The target was the polysaccharide export outer membrane protein from Verrucomicrobiota.

Target sequence: MSLGTTEAPANYVPHKKEEVYRIRIGDVVQVDVFQEPAMTTRQRVQGDGTVAVALLGRVDVVGLTTAGASEKIAALLDAKQIVKPQVNVTVLAYAPQRFTVMGQIKTAGMYVIPPEENISLPEAIAMAGGPTIIGNLKKVFISRKHGNEVTRMRMNALAPSAQFFLIQEGDVIFISETVF

Starting minibinder sequence: HIFDVDLDELFSKVLNDPNPVFTEGEYVAIELYIEQYKNIDSKDPIIIKLFKKMMEIIEKYNQQ

Here is the predicted structure of the unmutated complex.
């Protein structure tokens, strides 16, 4: 995984690259091998992050771009003495990603992150209709699971930094009440 | 295992404390935030400074 920063540049300036989609569990992908239509498959990426590819068995594709997955599969097929395989991986359908908003929010519930989009904490709050009259946007909690760990993060949703806090699958957002 | 992290306090510490000390949960939160920031282009000087300092913190931590 590289953003072109194996060394810290003196004046590193973060910039949003055009985000290249990375394959996720639950995506429906098509694997084409040029001039080998019998090897073409359409599969949902399984919970272990793999898709089945003829002659290769299960190949781990989660976290790869479609170009990266194409290159990986091509390299593996080449090792199986398939002459100069040309592989194309396409995402036919994106796995739905969801988050939950609760607490002092007008429309508590589950929401879908639109495919190929990033949504920030303030945008997620807006999707849920904004805070109630007693909602405290300066005291918002986000619970995020990462492996076996849960990180509960408190944030002021009105701060500029909140615009760059992106919501992920499984996040639970809790809006506190204002205490007078 | 659950980490509780105050991001407002964390960001203030990153930006303003000359000799900051971070908990394990705070390092996890910095890593999570940095991963997302790679996908965002910001011209806000405070956000740029915050990201630069967080990257320095993680690089130092990873050298230990």
């Amino acid at each position: 995984m590289s953003l072109g920063t194996t060394e810290a540049p003196a004046n590193y300036v973060p910039h949003k690259k055009e985000e290249v989609y990375r394959i996720r569990i639950g995506d429906v992908v098509q694997v084409d091998v040029f001039q080998e239509p019998a090897m073409t498959t359409r599969q949902r990426v399984q919970g272990d992050g793999t898709v089945a590819v003829a002659l290769l068995g299960r190949v781990d594709v989660v976290g790869l771009t479609t170009a990266g997955a194409s290159e990986k599969i091509a390299a593996l097929l080449d090792a199986k003495q398939i002459v100069k395989p040309q592989v194309n991986v396409t995402v036919l359908a994106y796995a739905p990603q969801r988050f939950t908003v609760m607490g002092q929010i007008k429309t508590a519930g589950m929401y879908v992150i639109p495919p190929e989009e990033n949504i920030s904490l303030p945008e997620a709050i807006a999707m849920a209709g904004g805070p109630t009259i007693i909602g405290n946007l300066k005291k918002v909690f986000i619970s995020r699971k990462h492996g076996n760990e849960v990180t509960r993060m408190r944030m002021n949703a009105l701060a500029p930094s909140a615009q760059f806090f992106l919501i992920q699958e499984g996040d639970v957002i809790f809006i506190s009440e204002t205490v007078f | 295992h659950i980490f509780d992290v105050d991001l407002d306090e964390l960001f203030s510490k990153v930006l303003n404390d000359p000799n900051p000390v971070f908990t394990e949960g705070e390092y996890v939160a910095i890593e999570l935030y940095i991963e997302q920031y790679k996908n965002i282009d910001s011209k806000d000087p405070i956000i740029i400074k915050l990201f630069k300092k967080m990257m320095e913190i993680i690089e130092k931590y990873n050298q230990q």

All structures and outcomes described here were computed, so they are predictions rather than measurements of binding.

## Design 1: L32Q, Y37N, I47H

With L32Q, Y37N and I47H, the minibinder was expected to be a stronger binder than the start. In its second helix, L32 had rested against target H146, T151 and M153, which Q32 only grazed. N37 brushed target F164, and position 47, in the third helix, kept its contact with that ring.

As the binder shifted, its Y33 and D44 replaced I40 and S42 against F164, and its I2 reached target R152. This reseating may explain the gain, though no single substitution can be credited. The design became the current lead.

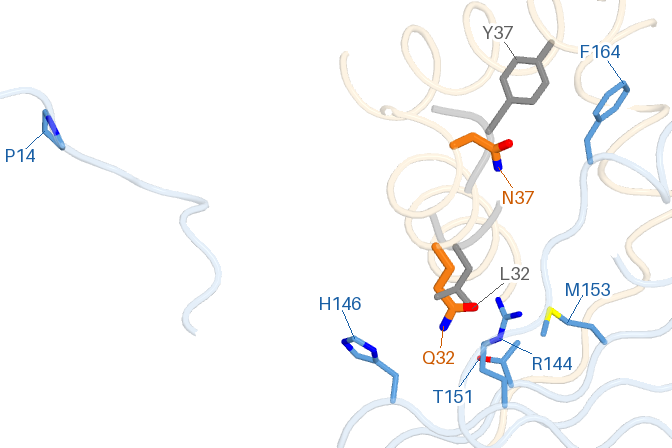
L32Q and Y37N near target H146, T151, M153 and F164, with old side chains gray, new ones orange and target residues blue. The close-ups each come from a single predicted structure, whose polar contacts are dashed; the discussion ignores those that don't recur across predictions.

## Design 2: Q36D, H47D

Q36D and H47D were expected to make a far weaker binder than the current lead. Binder Q36 had hydrogen-bonded to target R144 and the backbone of L166, while H47 lay against target F164. The variant could not be placed reliably, so its contacts were unknown. Aspartate may have been too short for the first role and too polar for the second.

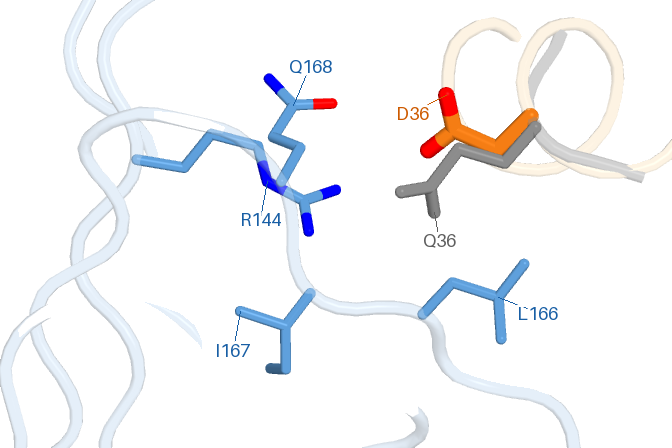
Q36D laid onto the lead's pose, beside target R144, L166 and Q168.

## Design 3: D6E, D44E

A weaker binder was predicted for D6E with D44E. On the binder's strand, E6 kept the salt bridge to target R154 and also leaned against it, while loop residue 44 still met target F164. The pose moved, but the contacts did not explain why the longer acids fared worse.

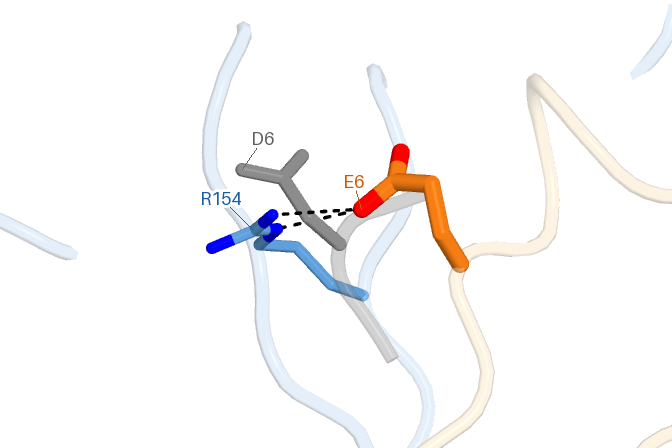
D6E beside target R154.

## Design 4: Q36K, N39D

The design carrying Q36K and N39D was expected to be a stronger binder and became the current lead. K36 stayed against target L166, but gave up glutamine's hydrogen bonds and approached the like charge of target R24. In the shifted pose, loop residue D39 formed a salt bridge with target R22, where N39 had lacked a regular partner. That charge pair plausibly outweighed the costs, although neither substitution was tested alone.

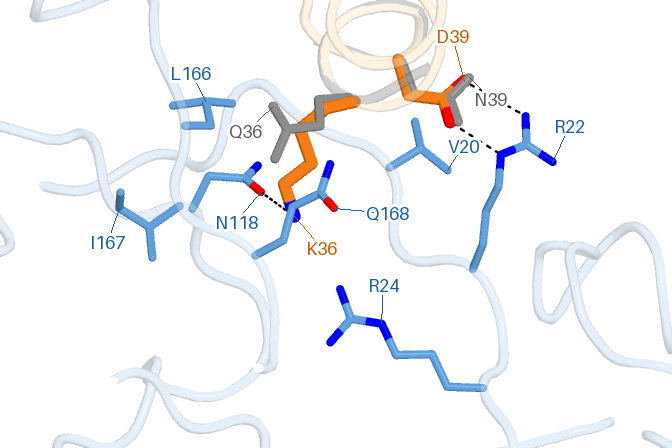
Q36K and N39D near target R22, R24 and L166, with the old binder laid onto the new pose.

## Design 5: D8L, D44S

Combining D8L with D44S gave what was expected to be a much weaker binder. D8, in the first helix, had paired with target R154, touched M155 and N156, and hydrogen-bonded to the N156 backbone. Binder D44 had met target F164. No dependable model of the new complex emerged. A leucine side chain can make neither of D8's polar bonds, which may account for part of the loss.

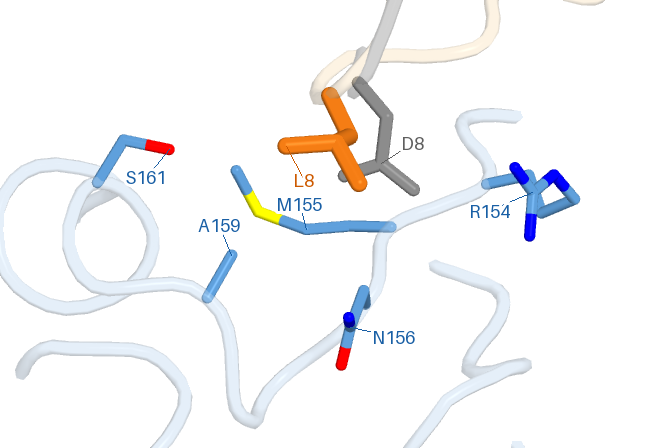
D8L laid onto the lead's pose, near target R154, M155 and N156.

## Design 6: F3L, Q32I

F3L and Q32I led to a far weaker predicted binder. Strand residue L3 kept the backbone hydrogen bonds to target V150 and R152, but lost the ring's contacts with E149 and T151. I32 settled against target R144. The binder also moved, breaking the bonds from its H1 to target N148 and its D39 to target R22. The aromatic ring may have helped seat the strand.

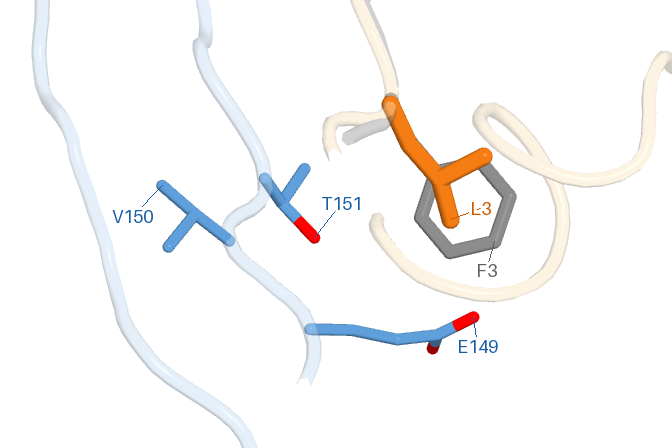
F3L near target E149, V150 and T151, with the old binder laid onto the new pose.

## Design 7: K36F, D44N

With K36F and D44N, the design was expected to be a much weaker binder. F36 lay against target L166 and Q168, and N44 preserved the contact with target F164. Although the like-charge pairing at position 36 was gone, the pose changed and binder D39 lost its salt bridge to target R22, a possible cost away from the substituted sites.

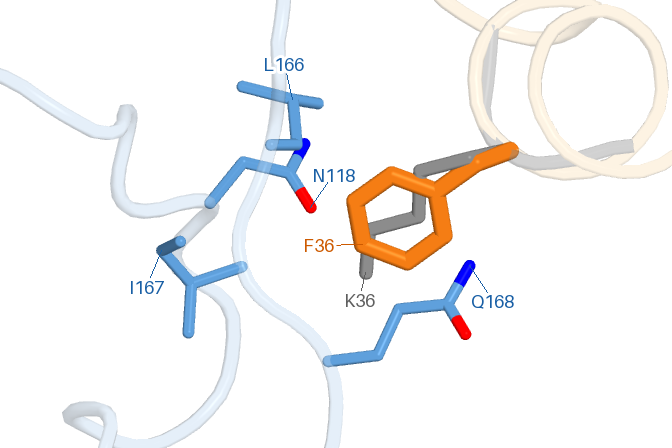
K36F near target L166 and Q168, with the old binder laid onto the new pose.

## Design 8: I2M, D4P

The strand substitutions I2M and D4P were expected to yield a weaker binder. M2 kept the contact with target R152 and added V150, but P4 merely brushed R152, with which D4 had formed a salt bridge. Proline is uncharged and generally fits strands poorly, making it the likelier cause.

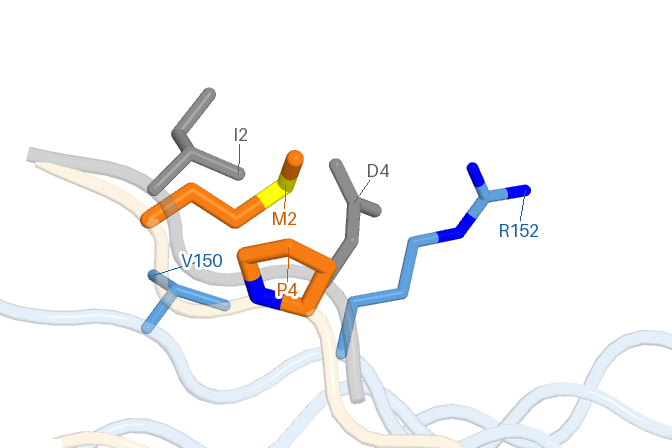
I2M and D4P beside target V150 and R152.

## Design 9: Y33Q, D39F, H47D

A far weaker binder was predicted from Y33Q, D39F and H47D together. F39 could not keep the salt bridge to target R22 and only skimmed E19. Q33 and D47 still met target F164, with Q33 also reaching F165, but binder D44 and I46 slipped off F164. New hydrogen bonds from binder Q32 and N37 apparently did not compensate.

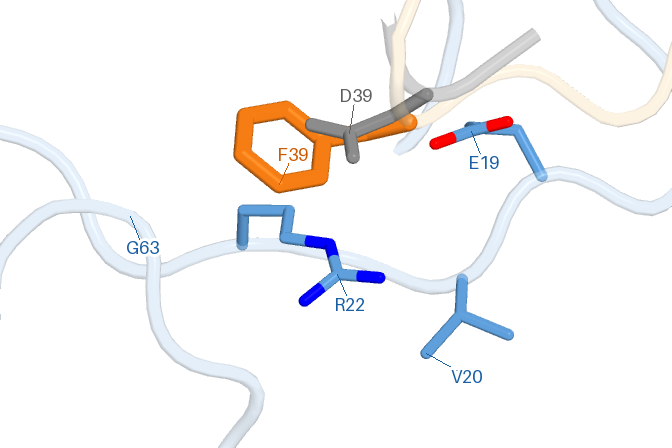
D39F near target E19, V20 and R22.

## Design 10: F11I, N37S, S42R

F11I, N37S and S42R were expected to make the design a weaker binder. In the first helix, F11 had spanned target M155 and S161, whereas I11 reached only S161. S37 remained marginal and R42 found no lasting partner. Reduced coverage of M155 may have mattered, as may the loss of binder D39's salt bridge in the altered pose.

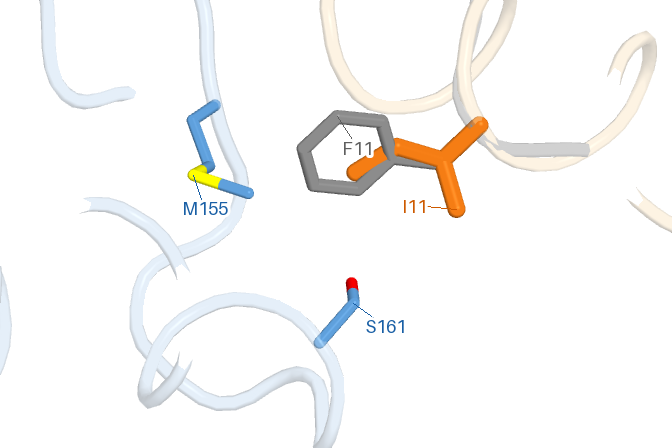
F11I near target M155 and S161, with the old binder laid onto the new pose.

## Design 11: D6E, Y33L, H47F

For D6E with Y33L and H47F, the expectation was a much weaker binder. E6 still paired with target R154 and F47 still met target F164, while position 33 traded F164 for F165. Binder D39 again lost target R22. Both designs containing D6E fared worse despite keeping its salt bridge, but neither isolated that substitution.

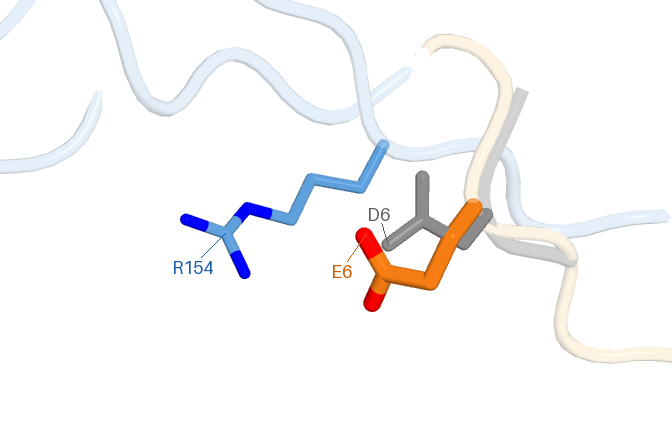
D6E next to target R154.

## Design 12: H1S, F3Y

H1S and F3Y produced what was expected to be a stronger binder, and both were carried into the current lead. Like H1, S1 made backbone hydrogen bonds with target N148 and V150. Y3 retained both the backbone bonds to target V150 and R152 and the ring contacts with E149 and T151 that leucine had lost. These unchanged contacts left the gain unexplained.

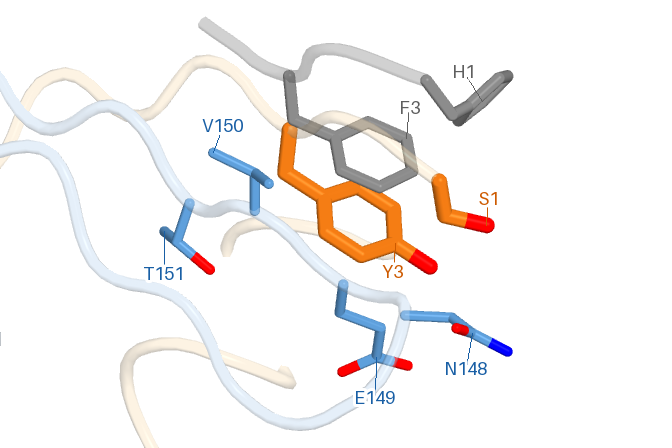
H1S and F3Y along target N148, E149, V150 and T151.

## Design 13: V28I, S42L

After V28I and S42L, predicted binding was about the same, so the current lead stood. In the second helix, I28 grazed target E149 and T151 just as valine had, and loop residue L42 made only glancing contact with target P14. A few contacts appeared elsewhere while binder Y3 lost target T151, changes that may have balanced out.

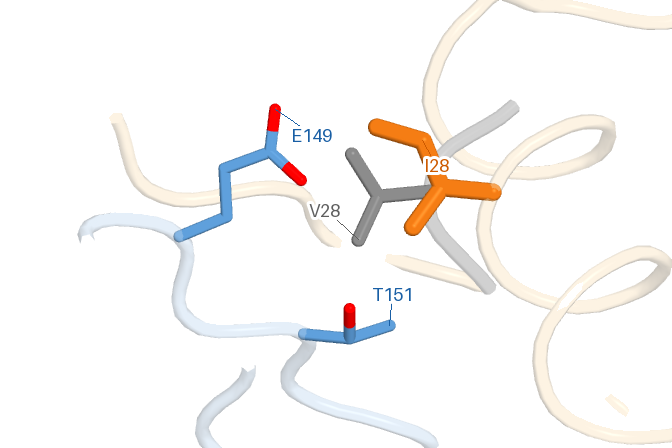
V28I near target E149 and T151.

## Design 14: D6Y, I40L, D41W

The design with D6Y, I40L and D41W was expected to be a far weaker binder. It adopted a different pose, with Y6 against target L55 instead of paired with R154. L40 lost isoleucine's contact with target L166, and position 41 still had no consistent partner. Removing the acid may have helped dislodge the strand.

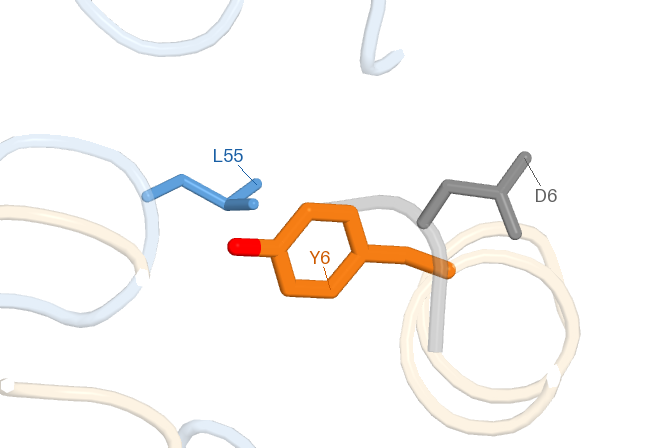
D6Y beside target L55, with the old binder laid onto the new pose.

## Design 15: D8Q, Q32M

A much weaker binder was expected from D8Q and Q32M. Q8 hydrogen-bonded to target S161 rather than the N156 backbone and lost M155, while M32 nestled against target R144, T151 and M153. As the binder shifted, its S1 lost target N148, and its I2 and D4 lost target R152. Closer helix packing may have come at the strand's expense.

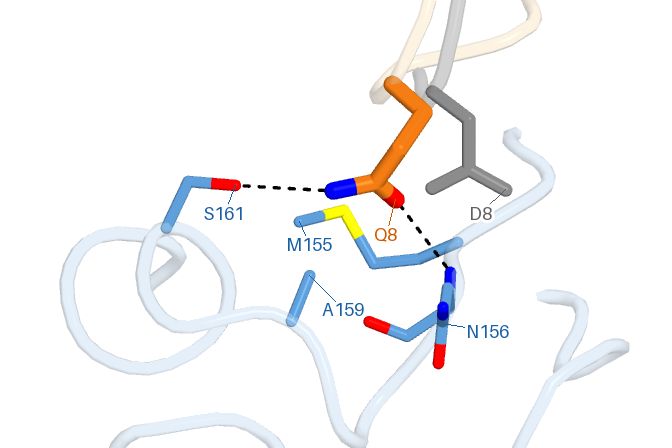
D8Q near target M155, N156 and S161.

## Design 16: N37I, F51Q

N37I and F51Q were predicted to give a far weaker binder. Neither new side chain held a target contact, though N37 had brushed target F164 and L166. In the shifted pose, binder Y33 left F164 while binder F11 and V28 gained contacts. F51, in the third helix, had not engaged the target either, so glutamine may have disturbed the binder's own fold.

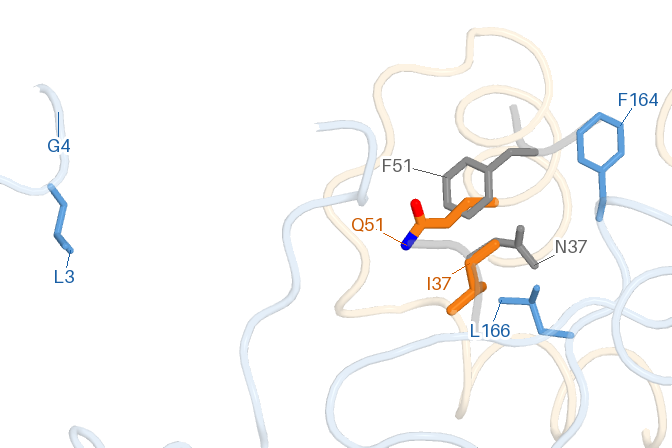
N37I and F51Q shown with target L3, G4, F164 and L166.

## The final lead and what the target favored

Design 12 was the best overall and was expected to be a far stronger binder than the start. It carried H1S, F3Y, L32Q, Q36K, Y37N, N39D and I47H.

Final sequence: SIYDVDLDELFSKVLNDPNPVFTEGEYVAIEQYIEKNKDIDSKDPIHIKLFKKMMEIIEKYNQQ

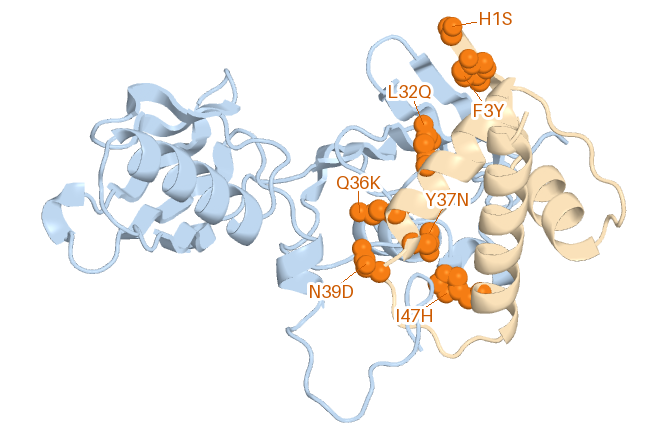
The final complex, with the target pale blue, the binder pale orange and side chains that differ from the start as orange spheres.

The predictions favored a binder strand paired backbone to backbone with the target between N148 and R154, with an aromatic ring at position 3 and aspartates at 4 and 6 facing target R152 and R154. In the first helix, they favored keeping hydrophobic L7 and F11 around target M155, with D8 bonded to the target's N156 backbone.

On the neighboring patch, binder Y33, D44, I46 and H47 surrounded target F164, while K36 and I40 covered target L166. Aspartate was favored at binder position 39, although in the final model it lay against target V20 rather than pairing with R22.

Because substitutions came in groups, the cautions are inferences. The predictions argued against proline in the strand, smaller aliphatic residues at binder positions 3 and 11, replacing the aspartates at 6, 8, 39 and 44, aspartate at 47, and a polar residue at 51. They also favored glutamine over hydrophobic residues at 32, even though those made closer contact with the target.